# Side-chain swaps in a nanobody against a bacterial Nudix hydrolase domain

The target is a bacterial Nudix hydrolase domain-containing protein.

Target sequence: MAHITRGEAEDRLATWSRREIDNSDGRLRASAVAITVIHRAGVPGIWVLKRPASMRNHAAQFALPGGRLDPGETARGAALRELDEELGIALGDDAVVGVLDDYETRSGYLMTPIVCWVDGDPEITPNPDEVQNVFFVTFNDLAAAPRFISIAESDRPVIQLPIANSLVHAPTAAVIYQFAQVVLAGLKTRVYDLEQPVFAWK

Starting nanobody, numbered sequentially along the chain: QVQLQESGGGLVQAGGSLRLSCKASGITVSSASTTWYRQAPGKERELVALIDNDGDTYTVDSVKGRFTISRDNVQNTVYLEMNNLKPEDTAVYYCNAQISNSPPGYWGQGTQVTVSS

Modelled complex:
Amino acid sequence: MAHITRGEAEDRLATWSRREIDNSDGRLRASAVAITVIHRAGVPGIWVLKRPASMRNHAAQFALPGGRLDPGETARGAALRELDEELGIALGDDAVVGVLDDYETRSGYLMTPIVCWVDGDPEITPNPDEVQNVFFVTFNDLAAAPRFISIAESDRPVIQLPIANSLVHAPTAAVIYQFAQVVLAGLKTRVYDLEQPVFAWK
Amino acid sequence: QVQLQESGGGLVQAGGSLRLSCKASGITVSSASTTWYRQAPGKERELVALIDNDGDTYTVDSVKGRFTISRDNVQNTVYLEMNNLKPEDTAVYYCNAQISNSPPGYWGQGTQVTVSS
């Protein structure tokens, strides 16, 4: 069981030399996601959601709360705004404990993961336009080893995380895996080489 | 109403085998993802194996090669075949099933597995 305090998470993230992707030329669509730690009846975990089947892109895929940056918006600001819009959780800057590595998606997004820490269990109000299902994934759930598989289309391994009663794939699985490895386990794992399944390249 | 009923637990000597069943009613197991969890005394519930709605399976390293999850769509049942059982496998085993695009899943009541040395 991963019993890490907010302070320990802050310490690990403060010393993390995160990978930043240079997007000064604007070739990627900047986005941010929120890894939102909450505590339900003393059990720590994160919210993971599934996108509605009616969405134009990424339909029925697992995701973290998040989306594209508005003009002039920081990744931190976007993650907090999207968390509020999608789940109704309104957090201030003081809830942010750090930032993990940028991940470049096959679909042309730059995805910046923002780690938020809440010692309580704030009520959620999922927005049905953005959220089909919500899943509370405990830190203990994240201790299960991922599966890495090969596909003919890429020399990069495809990660599968056994969470949310499913095998969850990159980008979401890659970001969550780094959170589990770096923040929860204190390791130095990078995820930029992990591959998405072909159905997620568009 | 959705119900999951676990069965097949019991007392078995180390090295023995058991086959757990999770019989579903109110849902179709072929359209659900099903996960077996276990909880030993004084420990948190942990994932053991899952089968998703496409039939892909996963087992945790501690039981890999010894436990096999499978699904019988005719009997609307998910199985956990447990071989070469060890005392550390002693726990209450729960199944959980979730329909795609639905709220968080349904739980069975659990079945006790006790492995004596």

All structures and effects here come from a structure prediction model rather than measurement, and real binding may differ.

## Y58→F

Q: What does removing the hydroxyl from the binder's CDR2 tyrosine do?

A: Predicted affinity is higher, and this variant becomes the best design so far. Y58 hydrogen-bonds to the backbone of target A145. F58 gives up that bond but still rests against target R147, P162 and L167, suggesting that this largely nonpolar patch needs the ring more than the hydroxyl.

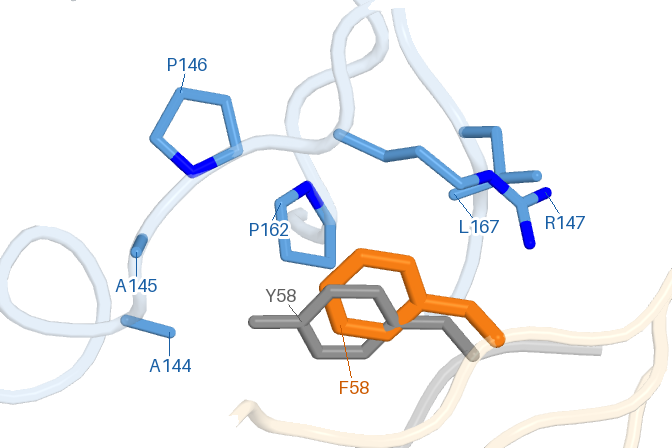
Y58→F near target A145, R147, P162 and L167, with the old side chain gray, the new one orange and target residues blue. Only one of the repeated predictions is pictured each time, with dashes for its possible hydrogen bonds; only those that persist from model to model count as bonds in the text.

## N101→R

Q: How does arginine fare at this CDR3 position?

A: It lowers predicted affinity. Binder N101 hydrogen-bonds to target K50 and lies against F62, whereas R101 only grazes target N133. A long, positive side chain is probably a poor partner for lysine.

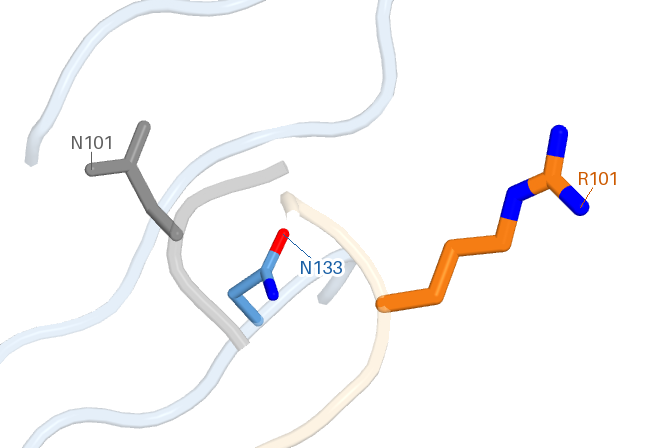
N101→R near target N133, with the old binder overlaid on the new pose.

## N101→D and P103→L

Q: What if CDR3 takes an aspartate and a leucine?

A: Predicted affinity is again lower. Binder D101 forms no salt bridge to replace the hydrogen bond with target K50, and L103 loses proline's fit against target N133 and F135. Either swap could be responsible.

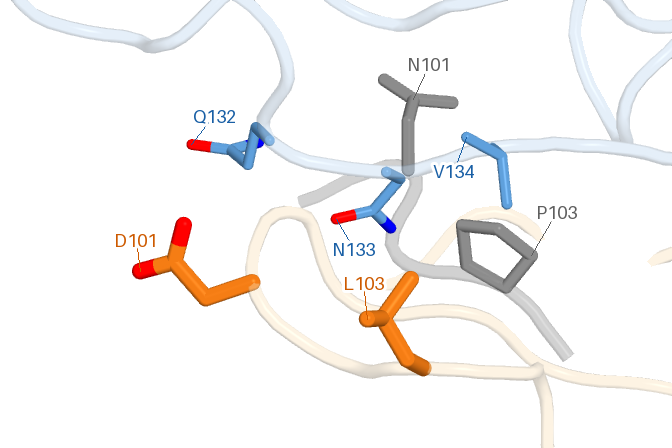
N101→D and P103→L near target Q132, N133 and V134, with the old binder overlaid on the new pose.

## S33→G and S100→V

Q: What comes of glycine in CDR1 together with valine in CDR3?

A: Predicted affinity is far higher, and both swaps are kept. Binder G33 loses serine's hydrogen bond to the backbone of target N165, while position 100 remains marginal. The pose shifts, however, and framework Y37 and E44 gain hydrogen bonds to D141 and N140 in a target helix. This reseating may explain the gain, though neither swap can be credited alone.

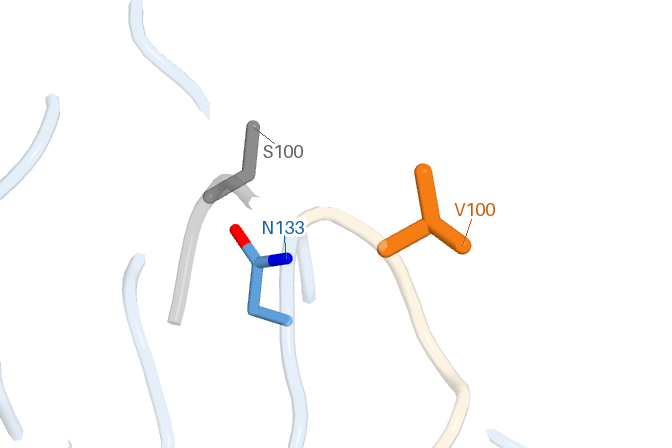
S100→V near target N133, with the old binder overlaid on the new pose.

## F58→V

Q: What happens with valine in place of the CDR2 ring?

A: Predicted affinity is far lower, and the model cannot place the binder with confidence. Valine is presumably too short to cover target R147, P162 and L167 as phenylalanine does.

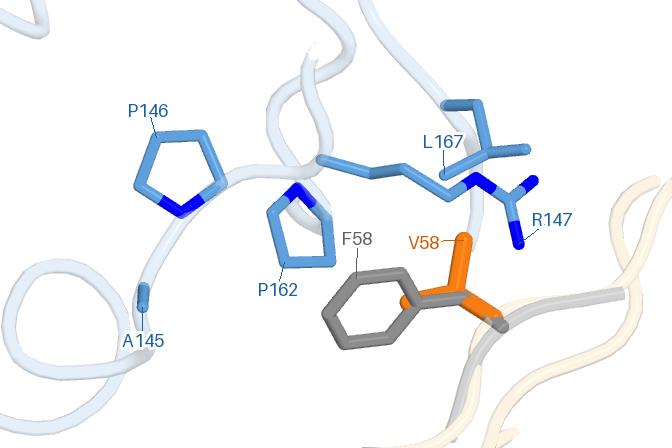
F58→V near target R147, P162 and L167, with the variant overlaid on the earlier pose.

## I99→P and P104→S

Q: How does CDR3 respond to gaining one proline and losing another?

A: With higher predicted affinity, making this the best design so far. Binder P99 keeps isoleucine's backbone hydrogen bond to target N133, and position 104 goes from brushing target R40 to no consistent contact. Binder N101 trades other contacts for a backbone bond to N133, and V100 settles against target Q132. Proline may steady the loop along this strand, but the swaps are not tested separately.

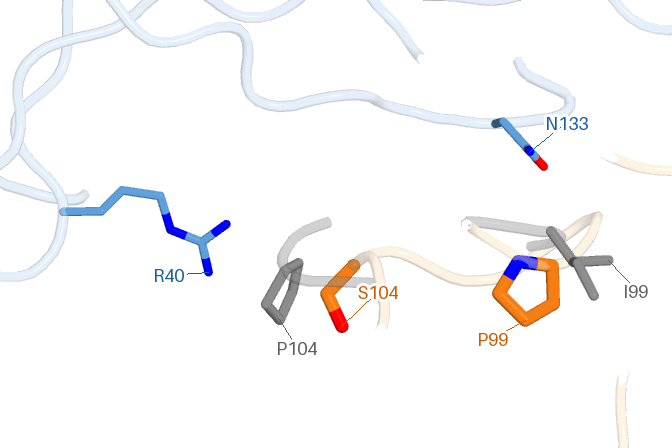
I99→P and P104→S with target R40 and N133.

## T35→P and Q98→K

Q: What is the effect of proline in CDR1 plus lysine in CDR3?

A: The pair has lower predicted affinity than the best design so far. Binder P35 touches target N165 but lacks threonine's hydrogen bond to it. K98 stays against target F135 yet loses glutamine's bond to the V134 backbone. Either polar loss could matter.

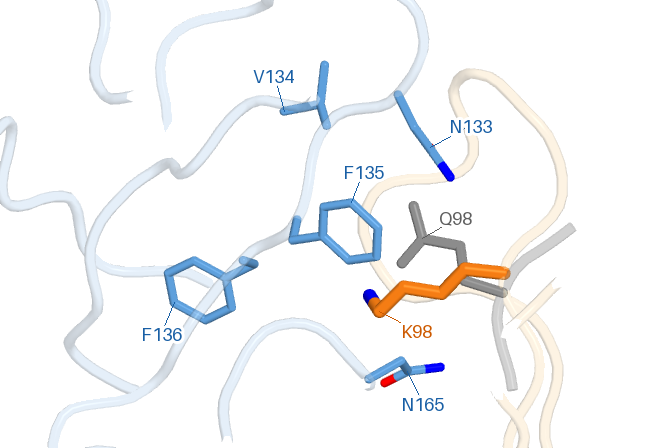
Q98→K near target V134, F135 and N165.

## T35→H

Q: Can histidine stand in for the binder's threonine?

A: Predicted affinity is far lower, with no reliable pose. T35 hydrogen-bonds to N165 in a target loop. Histidine can also form hydrogen bonds, but its ring may be too bulky here.

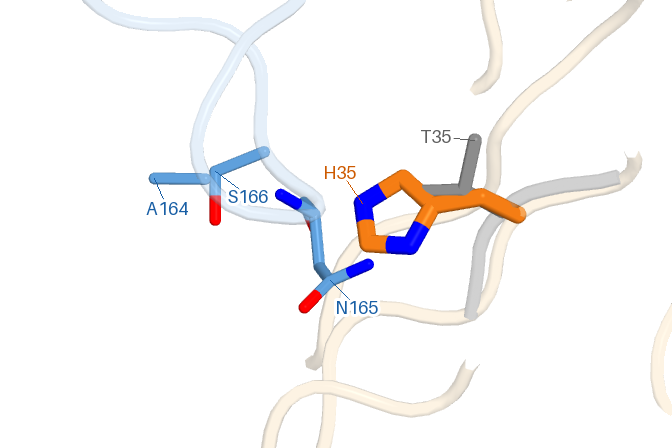
T35→H near target A164, N165 and S166, with the variant overlaid on the earlier pose.

## G33→L and D56→Y

Q: What do larger side chains in CDR1 and CDR2 bring?

A: Much lower predicted affinity. Both original residues hardly meet the target, while L33 reaches target F135 and N165, and Y56 reaches target H58. But the pose shifts, parting binder E44 from target N140 and binder L47 from target P162. The added bulk may unseat the framework.

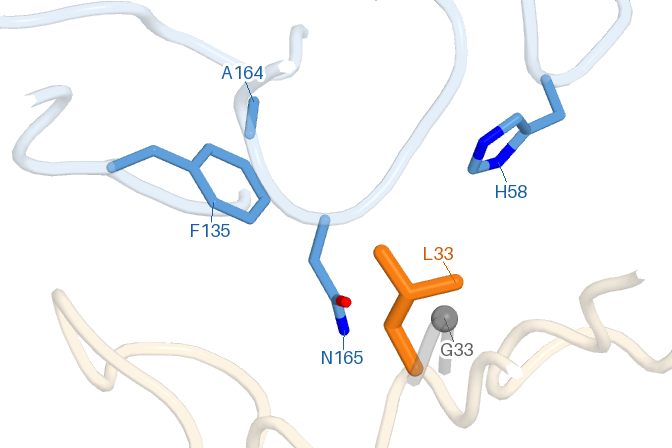
G33→L near target H58, F135 and N165.

## F58→I and S102→G

Q: How does isoleucine in CDR2 combine with glycine in CDR3?

A: The variant's predicted affinity is far lower. Binder I58 retains target P162 and L167 but loses R147, and position 102 stays peripheral. A new salt bridge from binder D56 to R147 does not compensate. Given the valine result, the missing ring is the likelier cause.

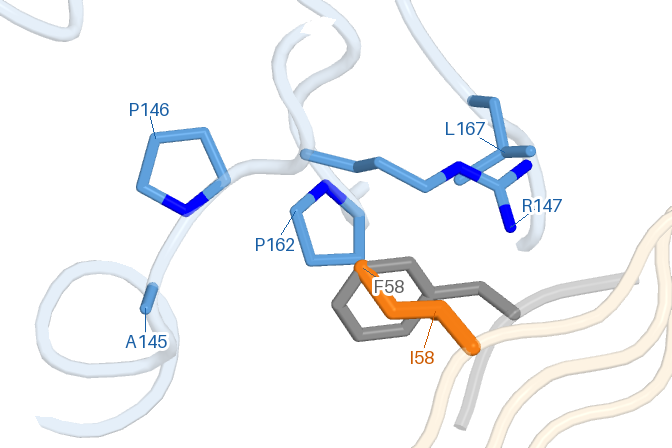
F58→I near target R147, P162 and L167.

## D52→E

Q: What does lengthening this CDR2 acid do?

A: It leaves predicted affinity far lower. Binder D52 simply rests on target S166, while E52 hydrogen-bonds to it, touches target F62 and forms a salt bridge with target K50. The pose shifts, and the framework loses target N140 and P162. That displacement, rather than glutamate as such, may be the cost.

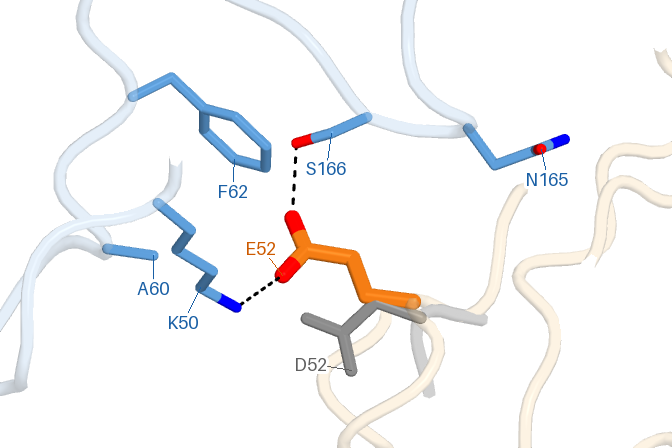
D52→E near target K50, F62 and S166, with the old binder overlaid on the new pose.

## D52→Y and N96→S

Q: What about tyrosine in CDR2 with serine in CDR3?

A: Predicted affinity is far lower, and no dependable pose emerges. Tyrosine may crowd target S166, and serine may be too short to reproduce binder N96's side-chain hydrogen bond to target N165. Their effects cannot be separated.

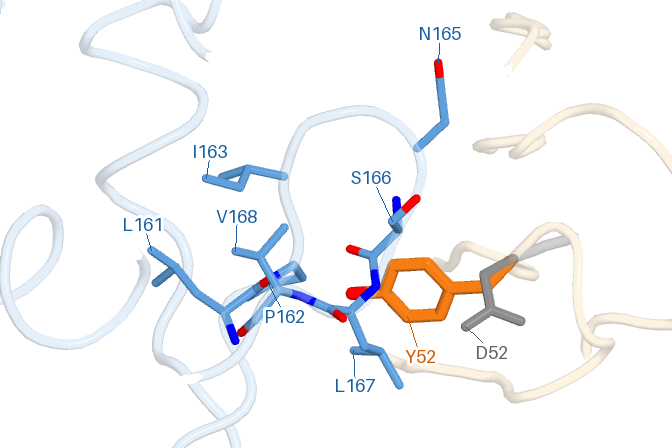
D52→Y near target N165, S166 and L167, with the variant overlaid on the earlier pose.

## G33→S and F58→Y

Q: What if these two binder positions return to their starting residues?

A: The result is far lower predicted affinity. Binder Y58 regains its bond to the backbone of target A145 but leaves R147, and S33, like glycine, only skims target N165. Binder E44 also loses its bond to target N140. This agrees with the earlier preference for phenylalanine, though serine may contribute.

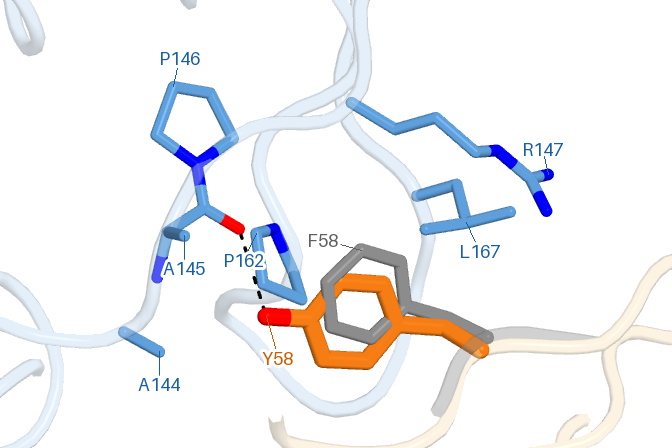
F58→Y near target A145, R147, P162 and L167.

## D52→E and V100→P

Q: How does the CDR2 glutamate behave alongside a proline in CDR3?

A: Predicted affinity is about the same, and the best design so far stands. Binder E52 now lies on target S166 and L167, bonding to the L167 backbone, while P100 loosens valine's contact with target Q132. The framework keeps its hold, so glutamate appears tolerable when the pose survives. The contacts do not show why proline makes this difference.

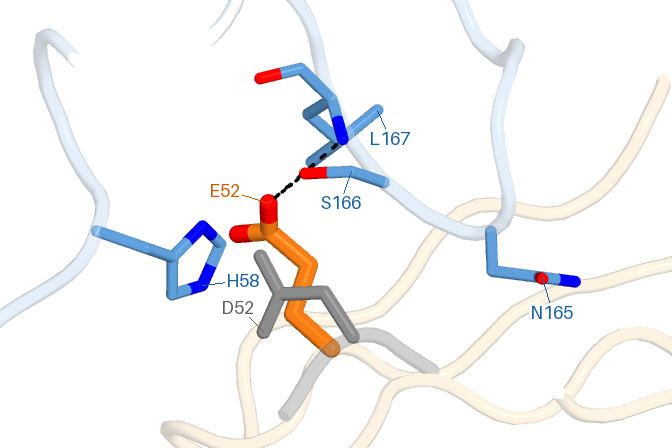
D52→E near target N165, S166 and L167.

## D52→S

Q: Does the charge at this binder position matter?

A: Predicted affinity is essentially unchanged, and the swap is not kept. Serine sits against target S166 as aspartate does, so the charge seems dispensable. At target N140, a backbone bond from binder R45 replaces the bond from E44.

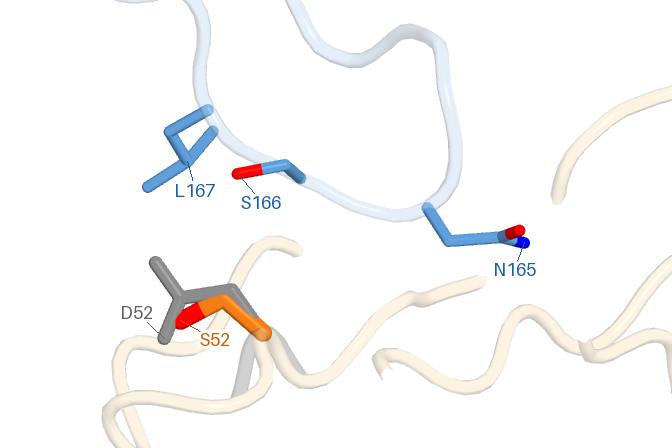
D52→S near target N165, S166 and L167.

## Q98→L

Q: What does a nonpolar side chain do at this CDR3 position?

A: Predicted affinity comes out lower. Binder L98 contacts target F135 and N165 but cannot make glutamine's hydrogen bond to the V134 backbone, and binder P99 loses its bond to target N133. The lysine variant also lacks the V134 bond, suggesting that the amide helps hold CDR3 to this strand.

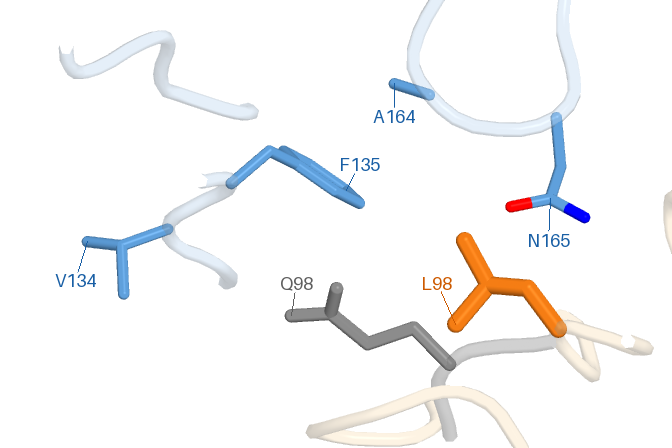
Q98→L near target V134, F135 and N165.

## L50→G and F58→N

Q: What follows when CDR2 exchanges two hydrophobic residues for glycine and asparagine?

A: Predicted affinity is far lower, and the binder adopts a different pose. Binder L50 covers target P162, N165, S166 and L167, whereas glycine scarcely reaches N165. N58 abandons the ring's patch and hydrogen-bonds to target S166. Together, the swaps probably remove the hydrophobic anchor.

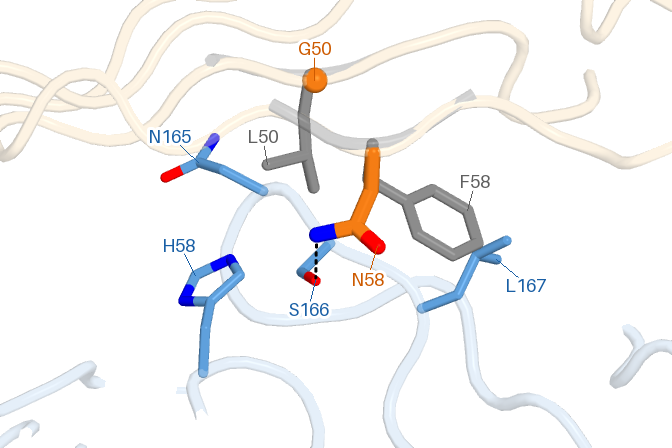
L50→G and F58→N near target N165, S166 and L167, with the old binder overlaid on the new pose.

## What this target wants from a binder

The best design overall carries S33→G, Y58→F, I99→P, S100→V and P104→S. Its predicted affinity is far higher than the starting design's, and its interface is modelled with confidence.

Final sequence: QVQLQESGGGLVQAGGSLRLSCKASGITVSSAGTTWYRQAPGKERELVALIDNDGDTFTVDSVKGRFTISRDNVQNTVYLEMNNLKPEDTAVYYCNAQPVNSPSGYWGQGTQVTVSS

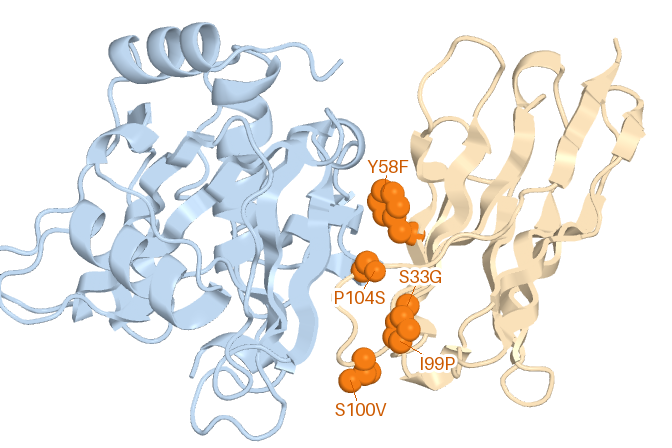
The final complex, with the target pale blue, the binder pale orange and side chains that differ from the start as orange spheres.

The predictions favor hydrophobic cover over target P162 and L167, supplied by binder F58 and L50, with L47 also on P162. Phenylalanine, which reaches target R147 too, is the best residue tried at 58.

Around target N165, they favor compact polar partners, binder T35 and N96, with glycine at 33. Along the target's Q132–F135 strand, they favor the amide of binder Q98 and a CDR3 that bonds through the backbones of P99 and N101. Framework Y37 and E44 add polar links to target D141 and N140, while binder position 52 accepts either aspartate or serine.

The predictions argue against losing the ring at binder position 58, adding bulk near target N165, or replacing the binder's Q98 amide. They also disfavor new contacts, even salt bridges, that come at the price of pulling the framework away from target N140 and P162.